User: A tyrosine on one of the target's helices sits in the middle of the site I'm studying, on a bacterial Fur family transcriptional regulator. The binder is a nanobody.

Target sequence: MAARKNATQPKLTDYQDRLRSAGLRSTSPRVAVLRELESATSPLSHADLVEALGEEGYDRVTIYRNLTDLTEAGLVVRADLGDHVWRFELKREEKAHQGTHPHFTCTDCGTVACLPSESVRLSSTKGAPKSVAARSVDIQLRGLCDQCG

Starting nanobody: QVQLVESGGGVVQTGDSLMLSCTVSGHTSDIRTMGWFRQTPRKQREFVAAIDIGFDFAIYGNSVKGRFTVSRDNAKNMVYLRMNSLKPEDTAVYFCAVSRSPLELMRNPENVDYWGQGTQVTVSS

Predicted structure:
């Protein structure tokens, strides 16, 4: 029987432990931001988080500051998926792979899909910057999704 | 390296609306925040509004909150200031401003990296 929590609703103490381990005080807005990012099916913008957390009373500046702090602390990764607006998602807790995975964006409807890291394989990185070989780059795929194609 | 050109200033009456625009050109890849300040003769530049282009999040000075809106058009490298319910106290030279700094630092004019030449807005009684 698995000793882990349900994938979508970890206990408050799990978020508190993650924050403490990253050198941050555990505060209600930080926990709330981490919770929303964990439950999301795609990366969220600041505006998405403001909307999702509005009933809990957190103001827009508080969310902005916490996203900045969480990204700096390495708990959250930030990406521009091509529309010039930052999107945020939790850094994966898996093996020592870097904190990003490939994203697919539909060029027609804008739907975003997170792809497994194994979906894209780089055959040769000879002559590329070291960051490419180390897979410390953003991999973004653009095309038509099955609904638009 | 970065050039800012304001337009849209002019003379209007109390209660009118006006839109200022600013075209940002040159080497803009490092610009993080865009916004507006204003200045009357004898006073320091007053923060009006700014937007963090990556977060798409704006902040406002207390005297204009609820009346002014800052927005941007990334495809055209433009920032706008829509000014509603104008008062004689809004009469000033309005300056476009951009910075590599985060939004919260933009309130301090010392953190602005590039300024426009300014455009006059005059609100008649």
């Amino acid at each position: 029987m698995a000793a882990r929590k349900n994938a979508t609703q970890p206990k408050l103490t799990d978020y508190q432990d993650r924050l403490r381990s990253a050198g941050l005080r555990s505060t209600s807005p930080r926990v709330a931001v981490l919770r929303e990012l964990e439950s999301a099916t795609s990366p969220l913008s600041h505006a998405d988080l403001v909307e999702a957390l509005g009933e809990e009373g957190y103001d827009r500046v508080t969310i902005y500051r916490n996203l900045t702090d969480l990204t700096e602390a390495g708990l959250v990764v930030r990406a521009d998926l091509g529309d010039h607006v930052w999107r945020f998602e939790l850094k994966r807790e898996e093996k020592a792979h870097q904190g990003t995975h490939p994203h697919f964006t539909c060029t027609d409807c804008g739907t975003v899909a997170c792809l497994p890291s194994e979906s894209v394989r780089l055959s040769s990185t000879k002559g590329a910057p070291k960051s490419v070989a180390a897979r410390s780059v953003d991999i973004q795929l653009r095309g038509l999704c099955d609904q638009c194609g | 390296q970065v050039q800012l050109v304001e337009s849209g200033g002019g003379v209007v009456q109390t209660g009118d609306s006006l839109m200022l625009s600013c075209t940002v050109s040159g080497h803009t890849s490092d610009i993080r925040t865009m916004g507006w300040f204003r200045q009357t003769p004898r006073k320091q530049r007053e923060f009006v509004a700014a937007i963090d282009i990556g977060f798409d999040f704006a902040i406002y000075g207390n005297s204009v909150k609820g009346r002014f809106t800052v927005s941007r058009d990334n495809a055209k490298n433009m920032v706008y200031l829509r000014m509603n319910s104008l008062k004689p106290e809004d009469t000033a030279v309005y300056f476009c401003a951009v910075s590599r700094s985060p939004l919260e630092l933009m309130r301090n004019p010392e953190n602005v990296d590039y300024w426009g030449q300014g455009t006059q807005v005059t609100v008649s009684s």

How do they meet?

Expert: That tyrosine is Y64, with each chain numbered sequentially rather than by an antibody scheme. Binder R32 in CDR1, D52 in CDR2 and the backbone of L103 in CDR3 hydrogen-bond to it, while F55 and F57 in CDR2 pack against it. Binder G54 makes a backbone-to-backbone hydrogen bond with target W86, and binder E104 forms a salt bridge with target R65.

All structures and binding changes here are computed, with no measurement to confirm them. Edits are always to the binder, and each mutant is compared with the parent sequence, the best design so far.

User: Does the G54I, F55L, P102Q mutant hold onto the target as well as before?

Expert: No, it is predicted to hold far less well, with no reliable bound structure. Leucine offers less surface than the F55 ring, which lies against target H46, Y64, L67 and F88, and isoleucine may crowd the backbone bond to W86. P102 only grazes Y64.

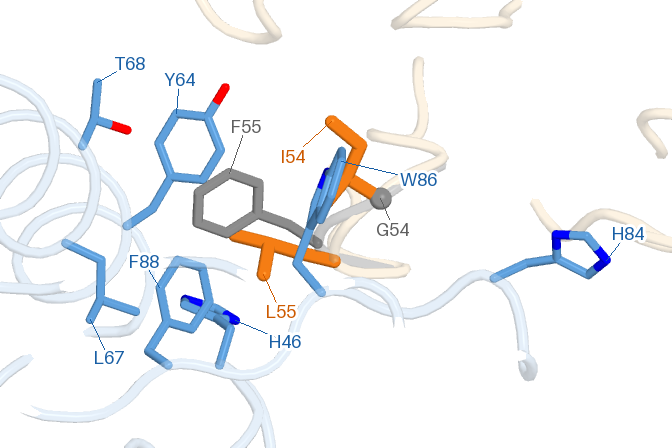
F55L and G54I overlaid on the parent pose near target H46, Y64, W86 and F88, with old side chains gray, new ones orange and the target blue. Only one of the repeated predictions is pictured each time, with dashes for its possible hydrogen bonds; the text counts only contacts that most of the models share.

User: I'm tempted to drop R32L, F55W, F57Y. Would I miss a better binder?

Expert: No, predicted binding declines sharply, and the pose becomes uncertain. Leucine cannot replace R32's hydrogen bond to target Y64. Both CDR2 positions stay aromatic, but the larger or more polar rings may fit poorly between target H46 and Y64.

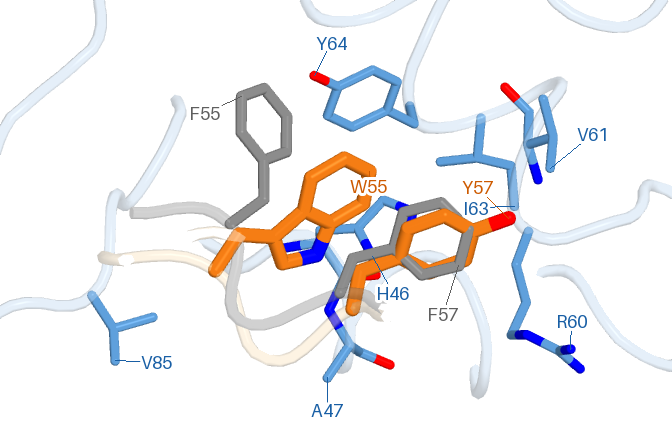
F55W and F57Y on the parent pose, near target H46, R60, V61 and Y64.

User: Is F55K, L103I, E104L an improvement over the parent sequence?

Expert: No, it is a large predicted step backward, without a dependable pose. Lysine would bring charge against hydrophobic target L67 and F88, and leucine cannot form E104's salt bridge to R65. Isoleucine also reshapes a side chain that packs on Y64.

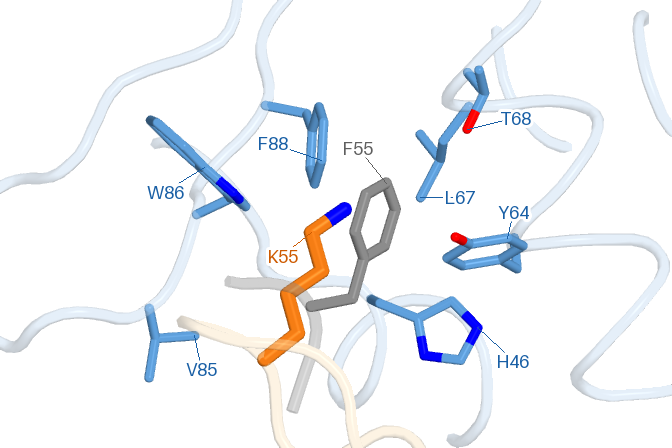
F55K on the parent pose, near target H46, Y64, L67 and F88.

User: I need a binder at least as good as the parent sequence. Does D52W, I53L, E104D clear that bar?

Expert: No, it is predicted to fall far short, and its placement is unresolved. Tryptophan puts a bulky ring where D52 fits against target Y64 and hydrogen-bonds to it. The other edits look milder: I53 merely brushes target H84, and aspartate keeps the charge facing R65, with less reach.

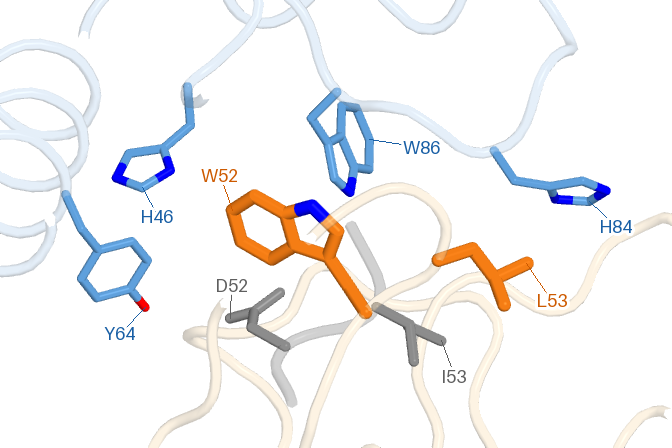
D52W and I53L near target H46, Y64, H84 and W86.

User: If the parent sequence acquires R32L, I53L and G54I, which way does binding move?

Expert: Steeply downward, the prediction says, with no trustworthy pose. R32's polar link to target Y64 is removed. Glycine allows backbone angles that isoleucine resists, so G54I may disturb the pairing with target W86, though it is never tested alone.

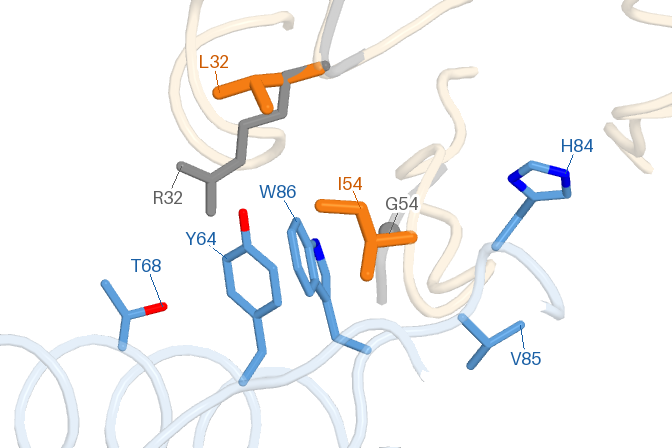
R32L and G54I on the parent pose, near target Y64, H84 and W86.

User: Tell me if R32A, D52T, L103G compromises binding.

Expert: Yes, severely in the model, which cannot settle on a complex. All three original residues contact target Y64. Alanine has no polar tip, threonine lacks aspartate's carboxylate, and glycine removes L103's packing surface, so the tyrosine probably loses much of its enclosure.

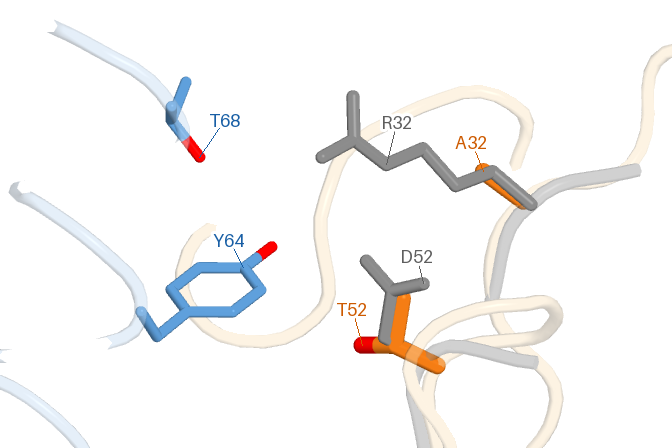
R32A and D52T on the parent pose, near target Y64 and T68.

User: Does the D52Y, L103S, E104I mutant hold on as well as before?

Expert: No, its predicted hold is far weaker and its pose unreliable. Tyrosine may be too large for D52's place beside target Y64, serine offers little of leucine's hydrophobic surface, and isoleucine has no charge to pair with target R65.

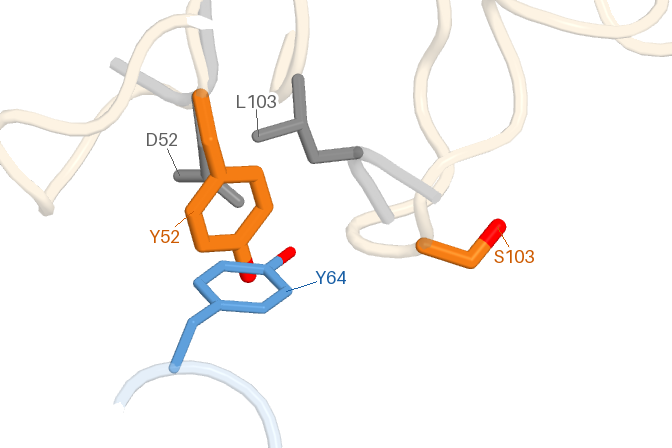
D52Y and L103S on the parent pose, beside target Y64.

User: Would dropping G54T, L103Y, E104R mean missing a better binder?

Expert: No, computed binding drops a long way, and no convincing pose emerges. Arginine would turn the attraction to target R65 into repulsion. Threonine adds a branch at the backbone contact with W86, and tyrosine adds bulk against Y64. Any of these could contribute.

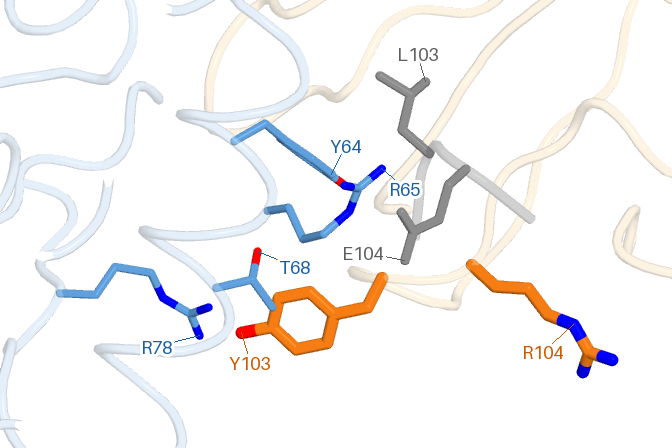
L103Y and E104R on the parent pose, near target Y64, R65 and T68.

User: Does F55L, F57L, L103W improve on the parent sequence?

Expert: No, the prediction is a major setback, with no well-defined complex. Both flat rings go, including F57, which covers target H46, R60, V61 and Y64. Tryptophan enlarges a side chain already touching Y64. All three replacements are hydrophobic, which suggests that shape matters too.

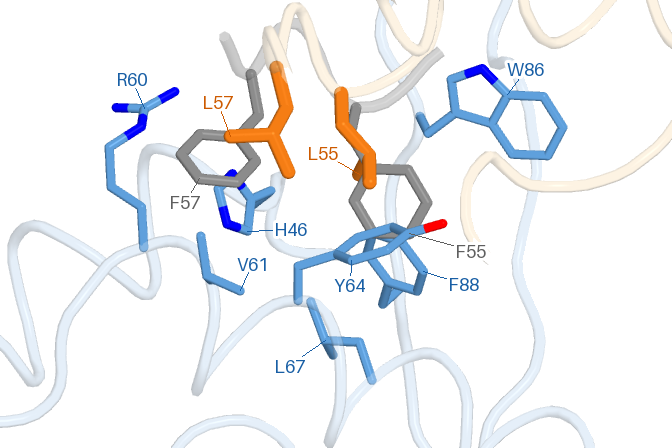
F55L and F57L near target H46, R60, Y64 and F88.

User: Does R32K, F57D, L103Y at least match the parent sequence?

Expert: No, it is expected to bind far worse, and its pose is in doubt. Aspartate might seem suited to target R60, but it gives up F57's broad packing surface. Lysine keeps R32's charge with different hydrogen-bond geometry, and tyrosine may crowd L103's spot on Y64.

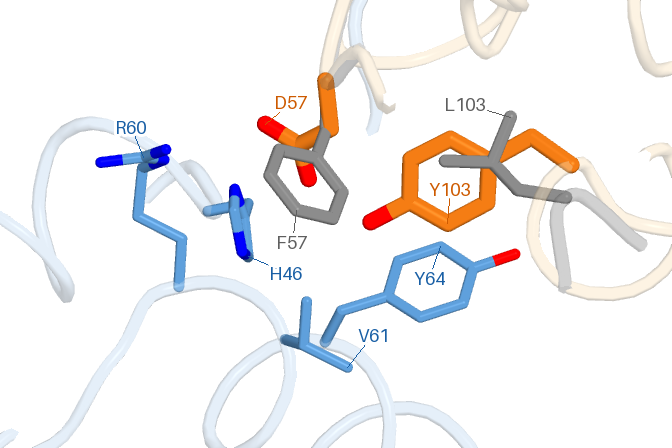
F57D and L103Y on the parent pose, near target H46, R60, V61 and Y64.

User: Suppose the parent sequence gains R32H, F57K and L103I. Where does binding go?

Expert: Far downward, according to the model, again with no dependable pose. Lysine replaces the F57 ring with a positive charge near target R60, a plausible cause. Histidine and isoleucine also alter contacts with Y64, so the effects cannot be separated.

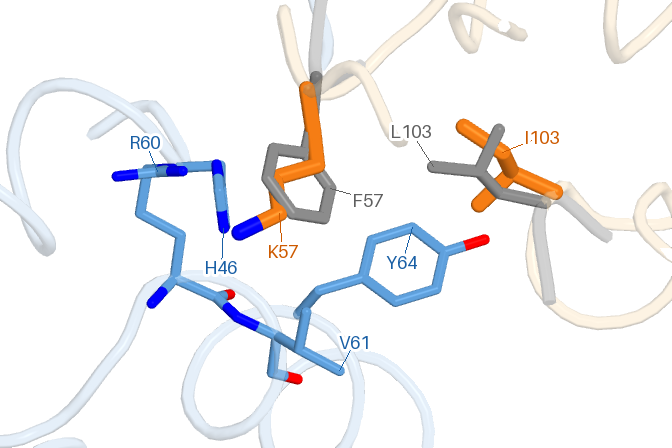
F57K and L103I on the parent pose, near target H46, R60, V61 and Y64.

User: Does R100T, S101N, P102L compromise binding?

Expert: It doesn't; it strengthens predicted binding, and this mutant replaces the starting design as the parent sequence. Where P102 only skims target Y64, leucine packs against T68, plausibly extending CDR3's nonpolar contact along the helix. Positions 100 and 101 make no lasting target contact before or after, but could contribute through loop shape.

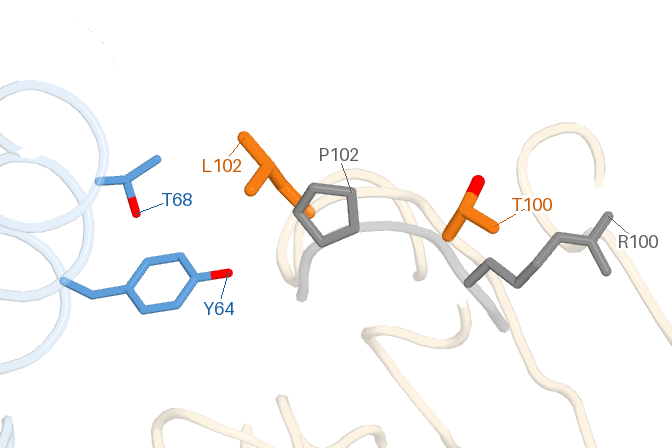
P102L and R100T with target Y64 and T68.

User: Does the T33V, S99G, L105M mutant hold on as well as its parent?

Expert: Yes, and even better in the prediction, so these edits carry forward too. None of these positions, 33 in CDR1 or 99 and 105 in CDR3, steadily touches the target before or after. Elsewhere, binder L103 gains packing on R65 but loses its backbone bond to Y64, framework N74 leaves target H84, and binder R107 comes near the like-charged R65. The loops may be resettling, but these contacts do not explain the gain.

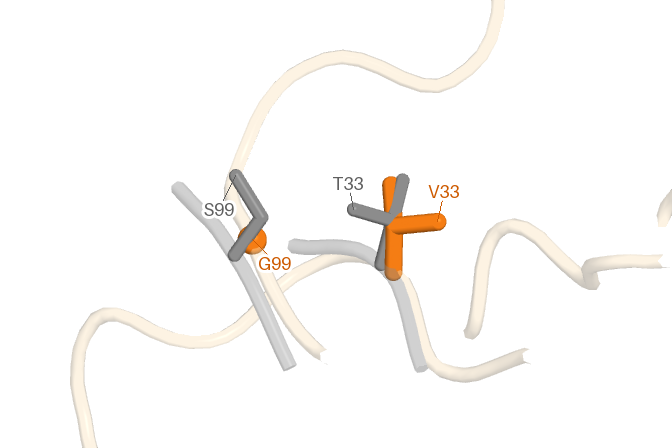
T33V and S99G, with no target residue close enough to draw.

User: If I drop R32I, I53D, F57L, do I miss a better binder?

Expert: No, predicted binding declines, so the parent sequence stays. R32 by now has no steady target contact, and isoleucine there reaches target W86. Position 53 still only brushes H84. Binder F55 gains packing on T68 and a backbone bond to H46, and D56 gains a backbone bond to R60. However, L57 keeps only R60 and Y64, losing H46 and V61. That lost coverage may outweigh the additions.

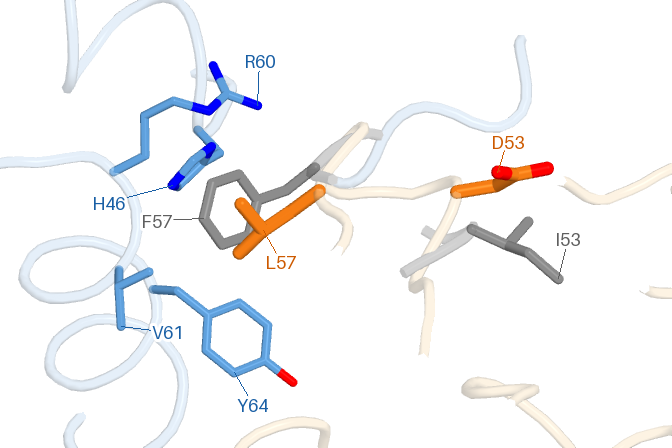
F57L and I53D with target H46, R60, V61 and Y64.

User: Is R32H, R107A, N108S an improvement over the parent sequence?

Expert: Yes, a predicted improvement, and it is kept. Histidine packs against target W86, where R32 has no steady contact, and alanine removes a positive CDR3 charge near target R65. Binder L102 gains a backbone hydrogen bond to Y64, while position 108 stays out of steady contact. Ring packing and reduced repulsion could both help. R32H also appears in an earlier losing mutant, so its value depends on context or remains unproven.

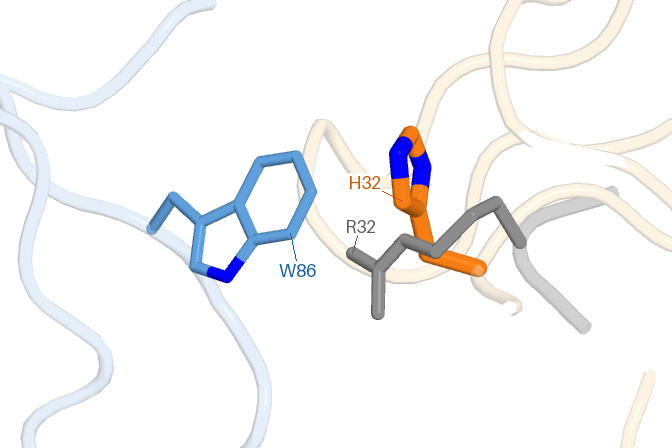
R32H beside target W86.

User: Which design comes out best overall?

Expert: That last mutant, which is predicted to bind far better than the start, with a confidently modelled interface. It carries R32H, T33V, S99G, R100T, S101N, P102L, L105M, R107A and N108S.

Final nanobody: QVQLVESGGGVVQTGDSLMLSCTVSGHTSDIHVMGWFRQTPRKQREFVAAIDIGFDFAIYGNSVKGRFTVSRDNAKNMVYLRMNSLKPEDTAVYFCAVGTNLLEMMASPENVDYWGQGTQVTVSS

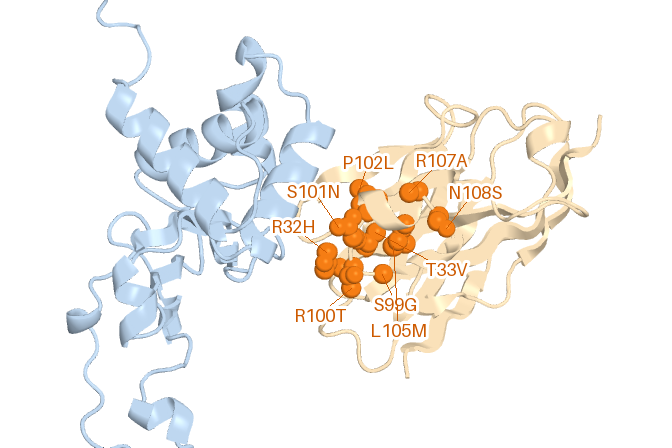
The final complex, target pale blue and binder pale orange, with side chains that differ from the start as orange spheres.

User: So what does this target want from a binder?

Expert: The predictions favor enclosing target Y64 with an unchanged CDR2. That means aspartate at binder 52 to hydrogen-bond to it, glycine at 54 for backbone pairing with W86, and phenylalanines at 55 and 57, reaching toward target L67 and F88 on one side and R60 and V61 on the other. In CDR3 they favor leucines at 102 and 103, lying along the Y64 helix, and in CDR1 a histidine at 32 against W86. The starting R32 hydrogen bond and E104 salt bridge are absent from the final model, so neither looks essential.

The predictions argue against bulk at 52 or 54, replacing either phenylalanine or L103, and positive charge facing target R60 or R65. Because every mutant combines edits, these preferences are inferences. The predicted gains all come from adjusting the surrounding loops while leaving that core in place.